# A nanobody against a histidine phosphatase family protein

The target is a histidine phosphatase family protein from Bacillales, possibly a single domain of it. The site is built mostly from helices and loops, and it mixes charged and hydrophobic side chains.

Target sequence: MTTIAFIRHGETDWNIERRAQGCMDIPLNEQGIKQARALAERLRAEKWDAIYASPLSRAFKTAEAIQELTGLDIVPDDRLREISFGETEGTTEAERIERWGEDWIQLELGRETNELADIRWQEVLREIVQNHENQKVLIVTHGALLVRIYKSLLQDKTDKWYGLNNTSLSIFKLQDQNWSCELFNCQKHLEEANTI

Starting nanobody: QLQLVETGGGLVKPGGSLRLSCVVSGFTVSDYYMAWVRQAPGKELEWVSSIDGRDGTSYYEDSVKGRFTISTDNAKNTLYLQMSSLKPEDTAVYYCARIDDLTYDLAYWGQGTQVTVSS

Predicted starting complex, target first:
Amino acid sequence: MTTIAFIRHGETDWNIERRAQGCMDIPLNEQGIKQARALAERLRAEKWDAIYASPLSRAFKTAEAIQELTGLDIVPDDRLREISFGETEGTTEAERIERWGEDWIQLELGRETNELADIRWQEVLREIVQNHENQKVLIVTHGALLVRIYKSLLQDKTDKWYGLNNTSLSIFKLQDQNWSCELFNCQKHLEEANTI
Amino acid sequence: QLQLVETGGGLVKPGGSLRLSCVVSGFTVSDYYMAWVRQAPGKELEWVSSIDGRDGTSYYEDSVKGRFTISTDNAKNTLYLQMSSLKPEDTAVYYCARIDDLTYDLAYWGQGTQVTVSS
Repeated sequence: MTTIAFIRHGETDWNIERRAQGCMDIPLNEQGIKQARALAERLRAEKWDAIYASPLSRAFKTAEAIQELTGLDIVPDDRLREISFGETEGTTEAERIERWGEDWIQLELGRETNELADIRWQEVLREIVQNHENQKVLIVTHGALLVRIYKSLLQDKTDKWYGLNNTSLSIFKLQDQNWSCELFNCQKHLEEANTI
Repeated sequence: QLQLVETGGGLVKPGGSLRLSCVVSGFTVSDYYMAWVRQAPGKELEWVSSIDGRDGTSYYEDSVKGRFTISTDNAKNTLYLQMSSLKPEDTAVYYCARIDDLTYDLAYWGQGTQVTVSS
């Protein structure tokens, strides 16, 4: 049985501004750093075996907060990067509508397809599971990619939205080739840290 | 132009019920993923429930599952959250939100409505 804890990176200024980040390397803001520290304090209470992270600084810095308290080395992996949003990176929805019209989502603006994203996260997850049998692994990545991962692991047949929180923690267990969700989109660590 | 207006909050005793409404203008609710999110005093924004406006499929955060129901009335272009068996920990400002189809983050949300669950 392998346990995977998925983590969305901490807050950035572009999260506040509602700007698409994609492959752009936007750093954590001050609140994002605090969130990452609160998450790390929560996670240090258990034994973890490995940390994998997207190399984008917002994800990698979130993972570094965990490394500081657990001593685990971070394994960066490009396949854990956010979905590329192509020409729409750096834009708000209002800006996309103004520039390309209300039907902008139907245009070919260079967004990485769901099929290509699914190929890369499935490859890296398979490798992680193979290398960490009976272990507990942390994966720090991004919101849009996590929606793809969760849709698959929950066997969701529609394009459903879950509203993932910054530094959210979701825990899945793989047993006999079957995934089960033990915890989903939890931010309990922020309740304790943000109480004054 | 684009507007989401939440109403229906208030003070209620534990075990009570409230129905939140979100009247939407500037876009059609049935074309989007919509959500209710909440923010308790001194805490971060928390996802509560989502609905795919296109097919009505809905999802709930574990602590509200079985107590809350998200729904839409497409004729009124309105999103609802029916809350029952309310607990003190449900105390928060509740926001109606549209999800960004590109990023899956919140694209727009209203000013919110206060729900207070207290003896």

Numbering is sequential along each chain and follows no antibody scheme. All mutations are in the binder, each made on the best design so far, called the current lead. Every structure and effect on binding here is computed, not measured.

## CDR3 and its partners

Q: Binder Tyr104 rests against target Ala144, Val147 and Trp161, and binder Asp105 forms a salt bridge with target Arg8. Is Tyr104Asp/Asp105Ala expected to enhance or reduce affinity?

A: It is expected to reduce it greatly. No reliable binding arrangement emerges. Losing the aromatic ring, the charge pair or both could be responsible.

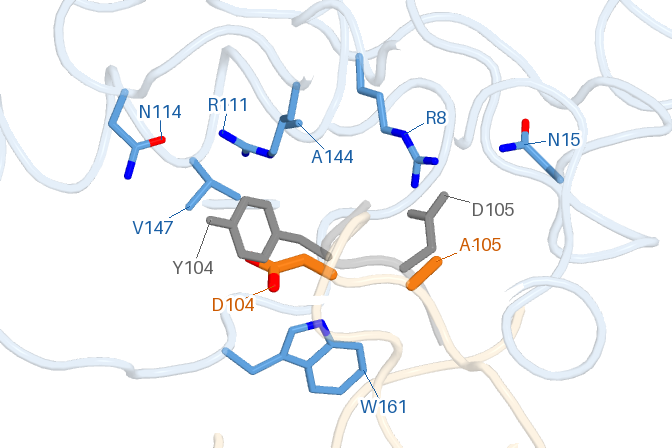
Tyr104Asp/Asp105Ala, with old side chains gray, new ones orange, and target residues including Arg8, Val147 and Trp161 blue. In every panel, a dashed line is a polar contact in that particular model; the text counts only contacts that most of the models share.

Q: In the binder, Tyr59 of CDR2 touches and hydrogen-bonds to target Lys160, while Asp100 of CDR3 pairs with target Arg96 near Glu93. How does Tyr59Trp/Asp100Gln alter recognition?

A: Predicted recognition worsens sharply. The binder cannot be placed with confidence. Tryptophan lacks the hydroxyl and glutamine the charge, and either loss may matter.

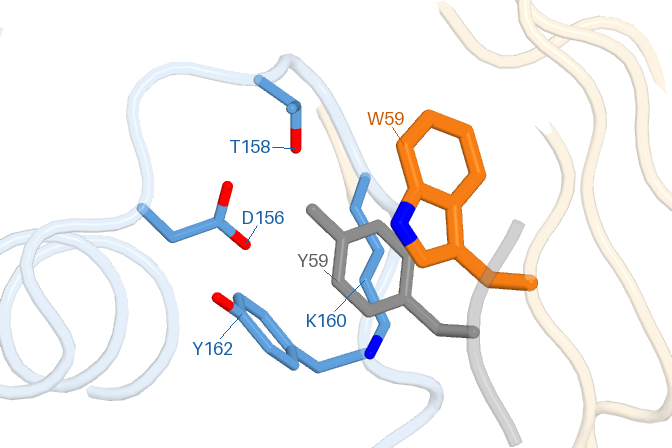
Tyr59Trp with target Thr158, Lys160 and Tyr162.

Q: True or false: Asp105Val, which replaces the partner of target Arg8, would outperform the current lead in binding.

A: False, it is predicted to underperform by far. No convincing complex forms. Valine is similar in size but uncharged, which suggests that the salt bridge anchors CDR3.

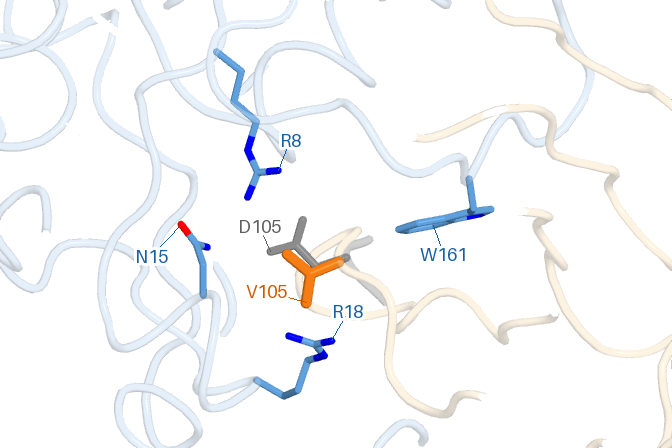
Asp105Val with target Arg8, Asn15 and Arg18.

Q: Asp100Tyr replaces the acid paired with target Arg96. Is its effect on affinity positive, negative or null?

A: Strongly negative, by prediction. The binder's position becomes uncertain, probably because a bulky neutral ring cannot stand in for a compact carboxylate.

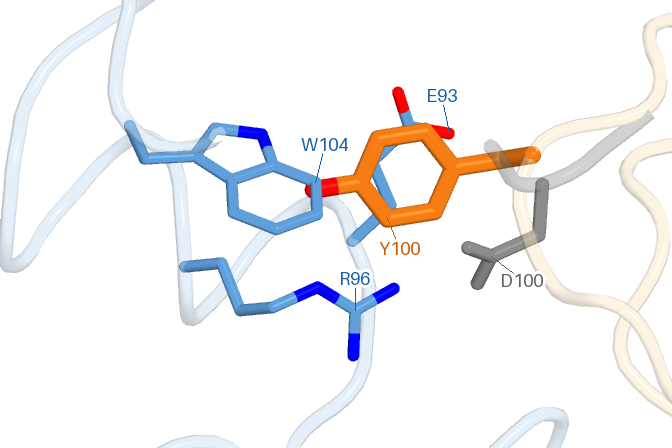
Asp100Tyr laid onto the earlier design's pose, with target Glu93, Arg96 and Trp104.

Q: Binder Leu102 nestles among target Phe85, Arg96, Trp104 and Arg111. Is Leu102Phe expected to enhance or reduce affinity?

A: It is expected to reduce it. On the target, phenylalanine gains Thr88 and Ile105, loses Arg96, and bonds to Arg111 through its backbone. The flat ring may fit this pocket less comfortably than leucine, despite reaching further.

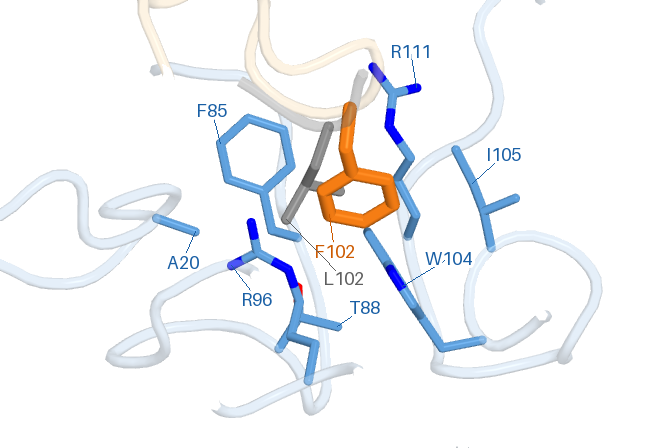
Leu102Phe among target Phe85, Thr88, Arg96, Trp104 and Arg111.

## The CDR2 edge and the target's arginines

Q: Binder Asp55, in CDR2, has no consistent contact with the target. How does Asp55Lys alter recognition?

A: Predicted recognition improves, and this design becomes the current lead. The lysine forms a salt bridge with target Asp159, and binder Tyr33, Ala35 and Trp47 gain contacts with target Trp161. Complementing the acid probably helps seat this whole target loop.

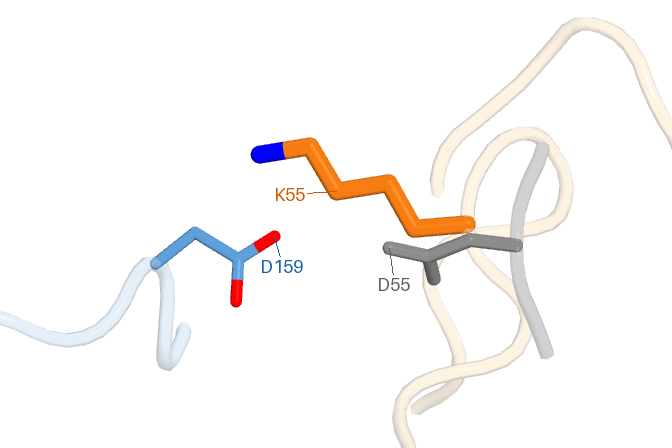
Asp55Lys beside target Asp159, with the old binder laid onto the new pose.

Q: Binder Lys55 and Asp105 pair with target Asp159 and Arg8, respectively. True or false: Lys55Ser/Asp105Arg would outperform the current lead.

A: False, its computed binding is far poorer. No dependable arrangement is found. Both charge pairs are removed, and the new arginine would probably repel target Arg8, though the effects cannot be separated.

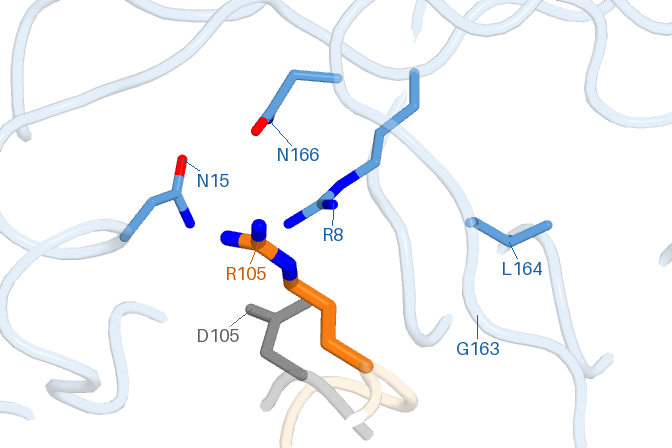
Asp105Arg with target Arg8, Asn15 and Leu164.

Q: Binder Ser58, in CDR2, makes no lasting target contact, while binder Asp100 pairs with target Arg96. Is the effect of Ser58Thr/Asp100Glu on affinity positive, negative or null?

A: The predicted effect is strongly negative. Threonine finds no regular partner and glutamate keeps the salt bridge, so the contacts do not explain the drop.

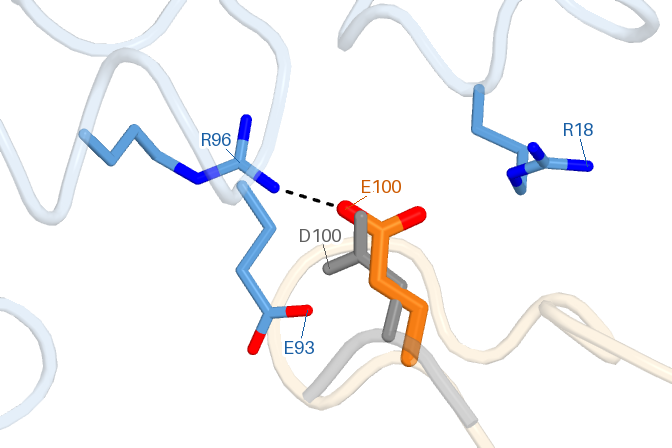
Asp100Glu with target Arg18, Glu93 and Arg96.

Q: Binder Lys55 pairs with target Asp159, and binder Thr103, in CDR3, lies against target Ala20 and Phe85. Is Lys55Tyr/Thr103Phe expected to enhance or reduce affinity?

A: A large reduction is expected. The complex cannot be modelled reliably. The lost charge, crowding where a ring replaces the small threonine, or both may be responsible.

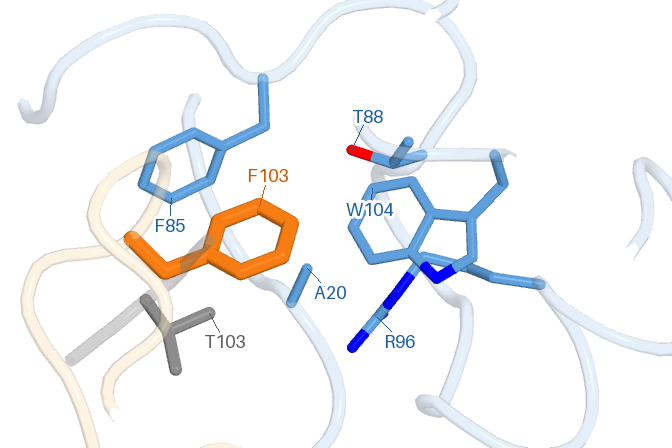
Thr103Phe with target Ala20, Phe85 and Thr88.

Q: Asp100Gly removes the side chain that pairs with target Arg96. How does it alter recognition?

A: Modelled recognition worsens greatly. Glycine only grazes target Glu93, and binder Tyr33 loses its hold on target Trp161. A missing salt bridge and a more flexible CDR3 may unsettle the wider interface.

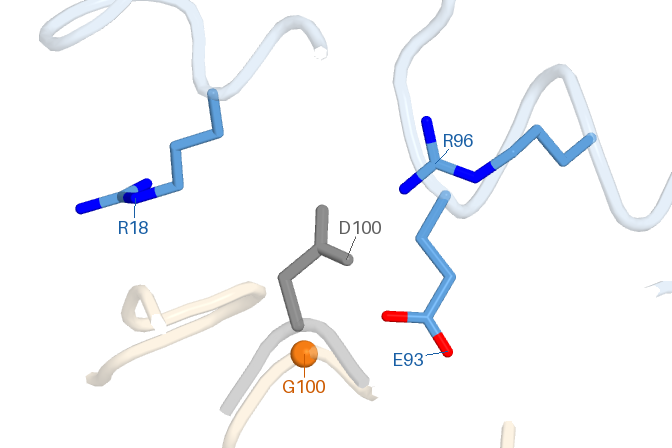
Asp100Gly with target Arg18, Glu93 and Arg96.

Q: True or false: Asp105Glu, which lengthens the acid facing target Arg8, would outperform the current lead.

A: False, it is predicted to underperform. Glutamate keeps the salt bridge and adds a hydrogen bond to target Asn15. The setback is milder than with valine, suggesting that charge matters most here and that the shorter acid fits better.

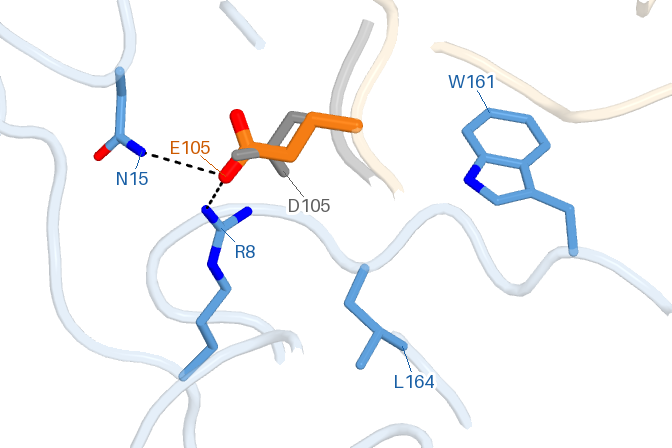
Asp105Glu with target Arg8 and Asn15.

Q: Asp100Glu, now alone, lengthens the partner of target Arg96. Is its effect on affinity positive, negative or null?

A: Strongly negative, as computed. The salt bridge survives, but the glutamate lies near the like-charged target Glu93, the binder shifts, and its Tyr33 and Ala35 lose target Trp161. The longer acid apparently keeps its partner at the cost of packing elsewhere.

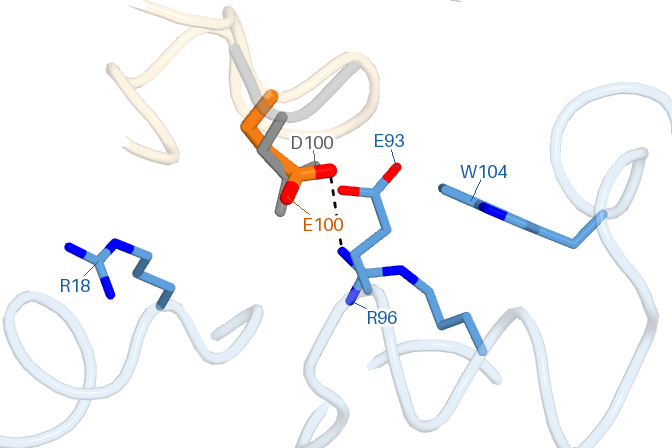
Asp100Glu with target Glu93, Arg96 and Trp104.

Q: Binder Leu102 occupies the pocket by target Phe85 and Trp104, and binder Asp105 pairs with target Arg8. Is Leu102Val/Asp105Trp expected to enhance or reduce affinity?

A: It is expected to reduce it severely. No trustworthy placement results. Losing the acid may be enough, as Asp105Val suggests, so the effect of shortening the leucine remains unknown.

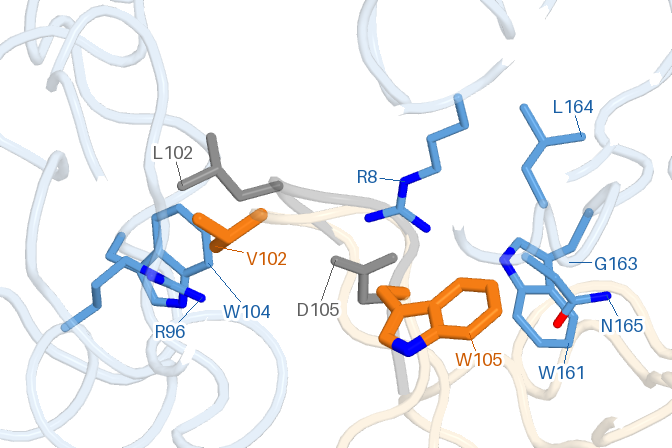
Leu102Val/Asp105Trp laid onto the earlier design's pose, with target Arg8, Arg96, Trp104 and Trp161.

## The target's Asp159 loop and the flanks of CDR3

Q: Binder Tyr59 now lies along target Thr158, Asp159 and Lys160, hydrogen-bonding to the aspartate. How does Tyr59Gln alter recognition?

A: Recognition is predicted to worsen. Glutamine still touches target Thr158 and Lys160 but loses Asp159. Tyrosine probably suits this loop by offering both a broad surface and a well-placed hydroxyl.

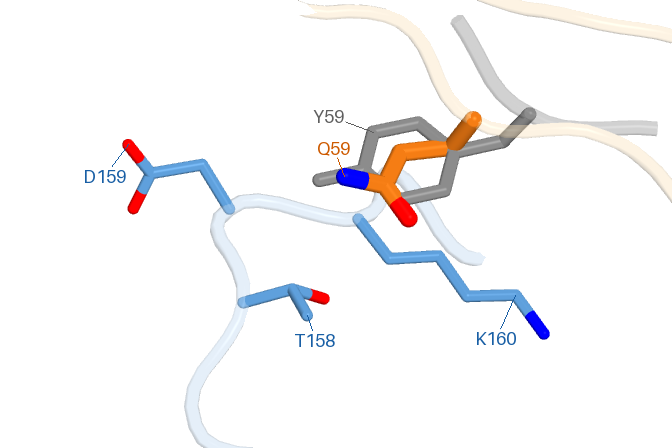
Tyr59Gln with target Thr158, Asp159 and Lys160.

Q: In the binder's CDR2, Asp52 sits near the like-charged target Asp159, while Arg54 has no stable target partner. True or false: Asp52Asn/Arg54Lys would outperform the current lead.

A: True, it is predicted to bind better, and it becomes the current lead. Binder Asn52 and Thr57 now hydrogen-bond to target Asp159, while the new lysine stays unengaged. Trading repulsion for hydrogen bonding is a plausible reason, although neither mutation is tested alone.

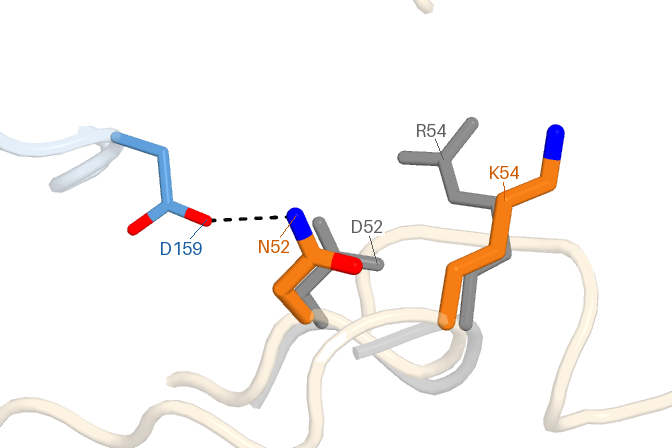
Asp52Asn/Arg54Lys with target Asp159.

Q: The backbone of binder Ala107, in CDR3, hydrogen-bonds to target Arg18. Is the effect of Ala107Arg on affinity positive, negative or null?

A: The computed effect is strongly negative. The arginine pairs with target Glu93 but sits close to target Arg18 and Arg96, and the backbone bond disappears. Repulsion and bulk probably outweigh the new salt bridge.

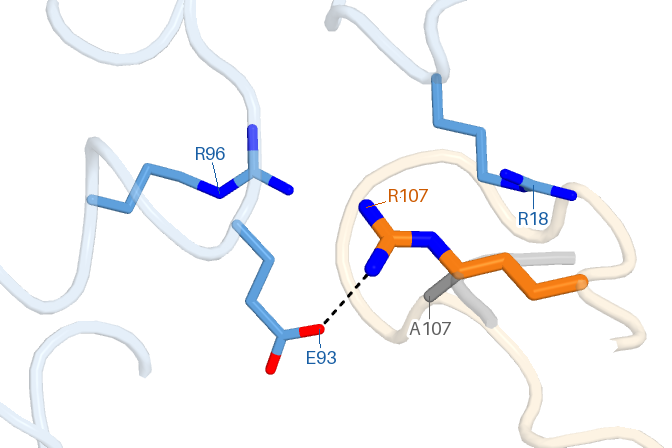
Ala107Arg with target Arg18, Glu93 and Arg96.

Q: Binder Thr57 hydrogen-bonds to target Asp159, and binder Leu106, in CDR3, leans on target Trp161. Is Thr57Ser/Leu106Ile expected to enhance or reduce affinity?

A: It is expected to enhance it, and this design becomes the current lead. Both contacts persist, and Val37 of the binder's framework now also meets target Trp161. Snugger packing around that ring may explain the gain, which belongs to the pair together.

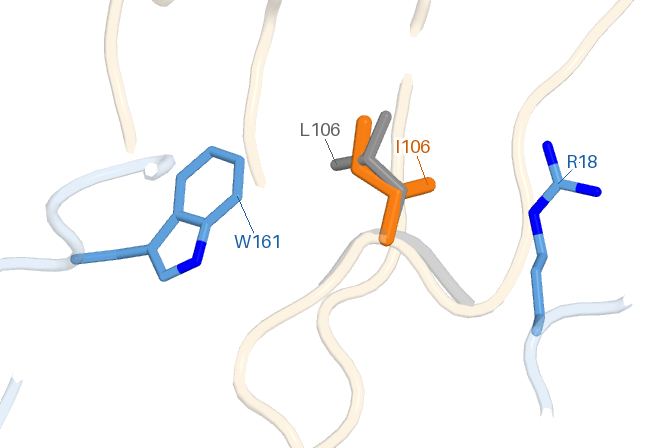
Leu106Ile with target Arg18 and Trp161.

Q: Binder Ser50, in CDR2, just brushes target Trp161, and binder Leu102 contacts target Phe85, Arg96, Trp104 and Arg111. How does Ser50Asp/Leu102His alter recognition?

A: Predicted recognition worsens. Histidine adds hydrogen bonds to target Thr88 and, through its backbone, Arg111. Aspartate presses against target Trp161, which binder Tyr33 no longer touches. Burying polar groups against aromatic surfaces may be costly at either position.

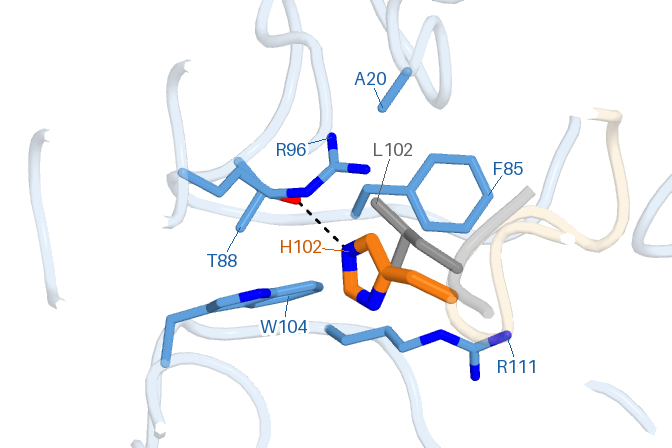
Leu102His among target Phe85, Thr88, Trp104 and Arg111.

## The whole interface

The best design overall carries Asp52Asn/Arg54Lys/Asp55Lys/Thr57Ser/Leu106Ile. It is predicted to bind far better than the start, with a confidently modelled interface.

Final nanobody: QLQLVETGGGLVKPGGSLRLSCVVSGFTVSDYYMAWVRQAPGKELEWVSSINGKKGSSYYEDSVKGRFTISTDNAKNTLYLQMSSLKPEDTAVYYCARIDDLTYDIAYWGQGTQVTVSS

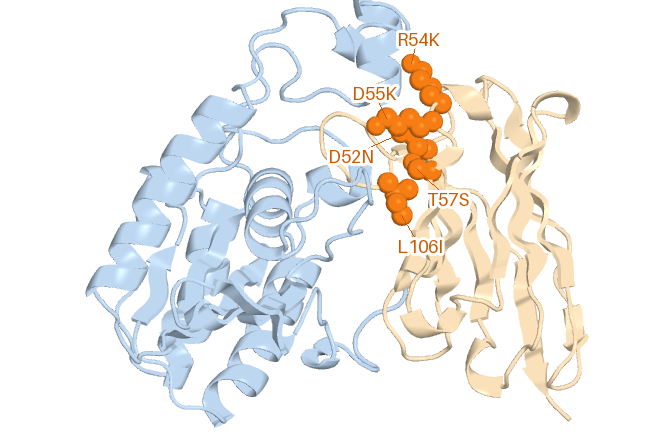
The final complex, with the target pale blue, the binder pale orange and side chains that differ from the start as orange spheres.

In CDR3, the predictions favor aspartate at binder positions 100 and 105, facing target Arg96 and Arg8. Even glutamate falls short, especially at 100. Leucine is preferred at binder position 102, in the pocket by target Phe85 and Trp104. Binder Thr103 and Tyr104 supply further packing and seem worth keeping, though each is changed only alongside another mutation.

Around target Asp159, the predictions favor hydrogen-bond donors and positive charge on the binder: Asn52, Ser57, Tyr59 and Lys55. That lysine helps when introduced, although its salt bridge is not among the final contacts. Target Trp161 is best served by a largely hydrophobic cradle of binder Tyr33, Ala35, Val37, Trp47, Ile99 and Ile106.

The predictions argue against acids near this target loop, arginine at binder position 107, and rings in place of binder Leu102. An added hydrogen bond or salt bridge tends not to pay when it disturbs the existing fit.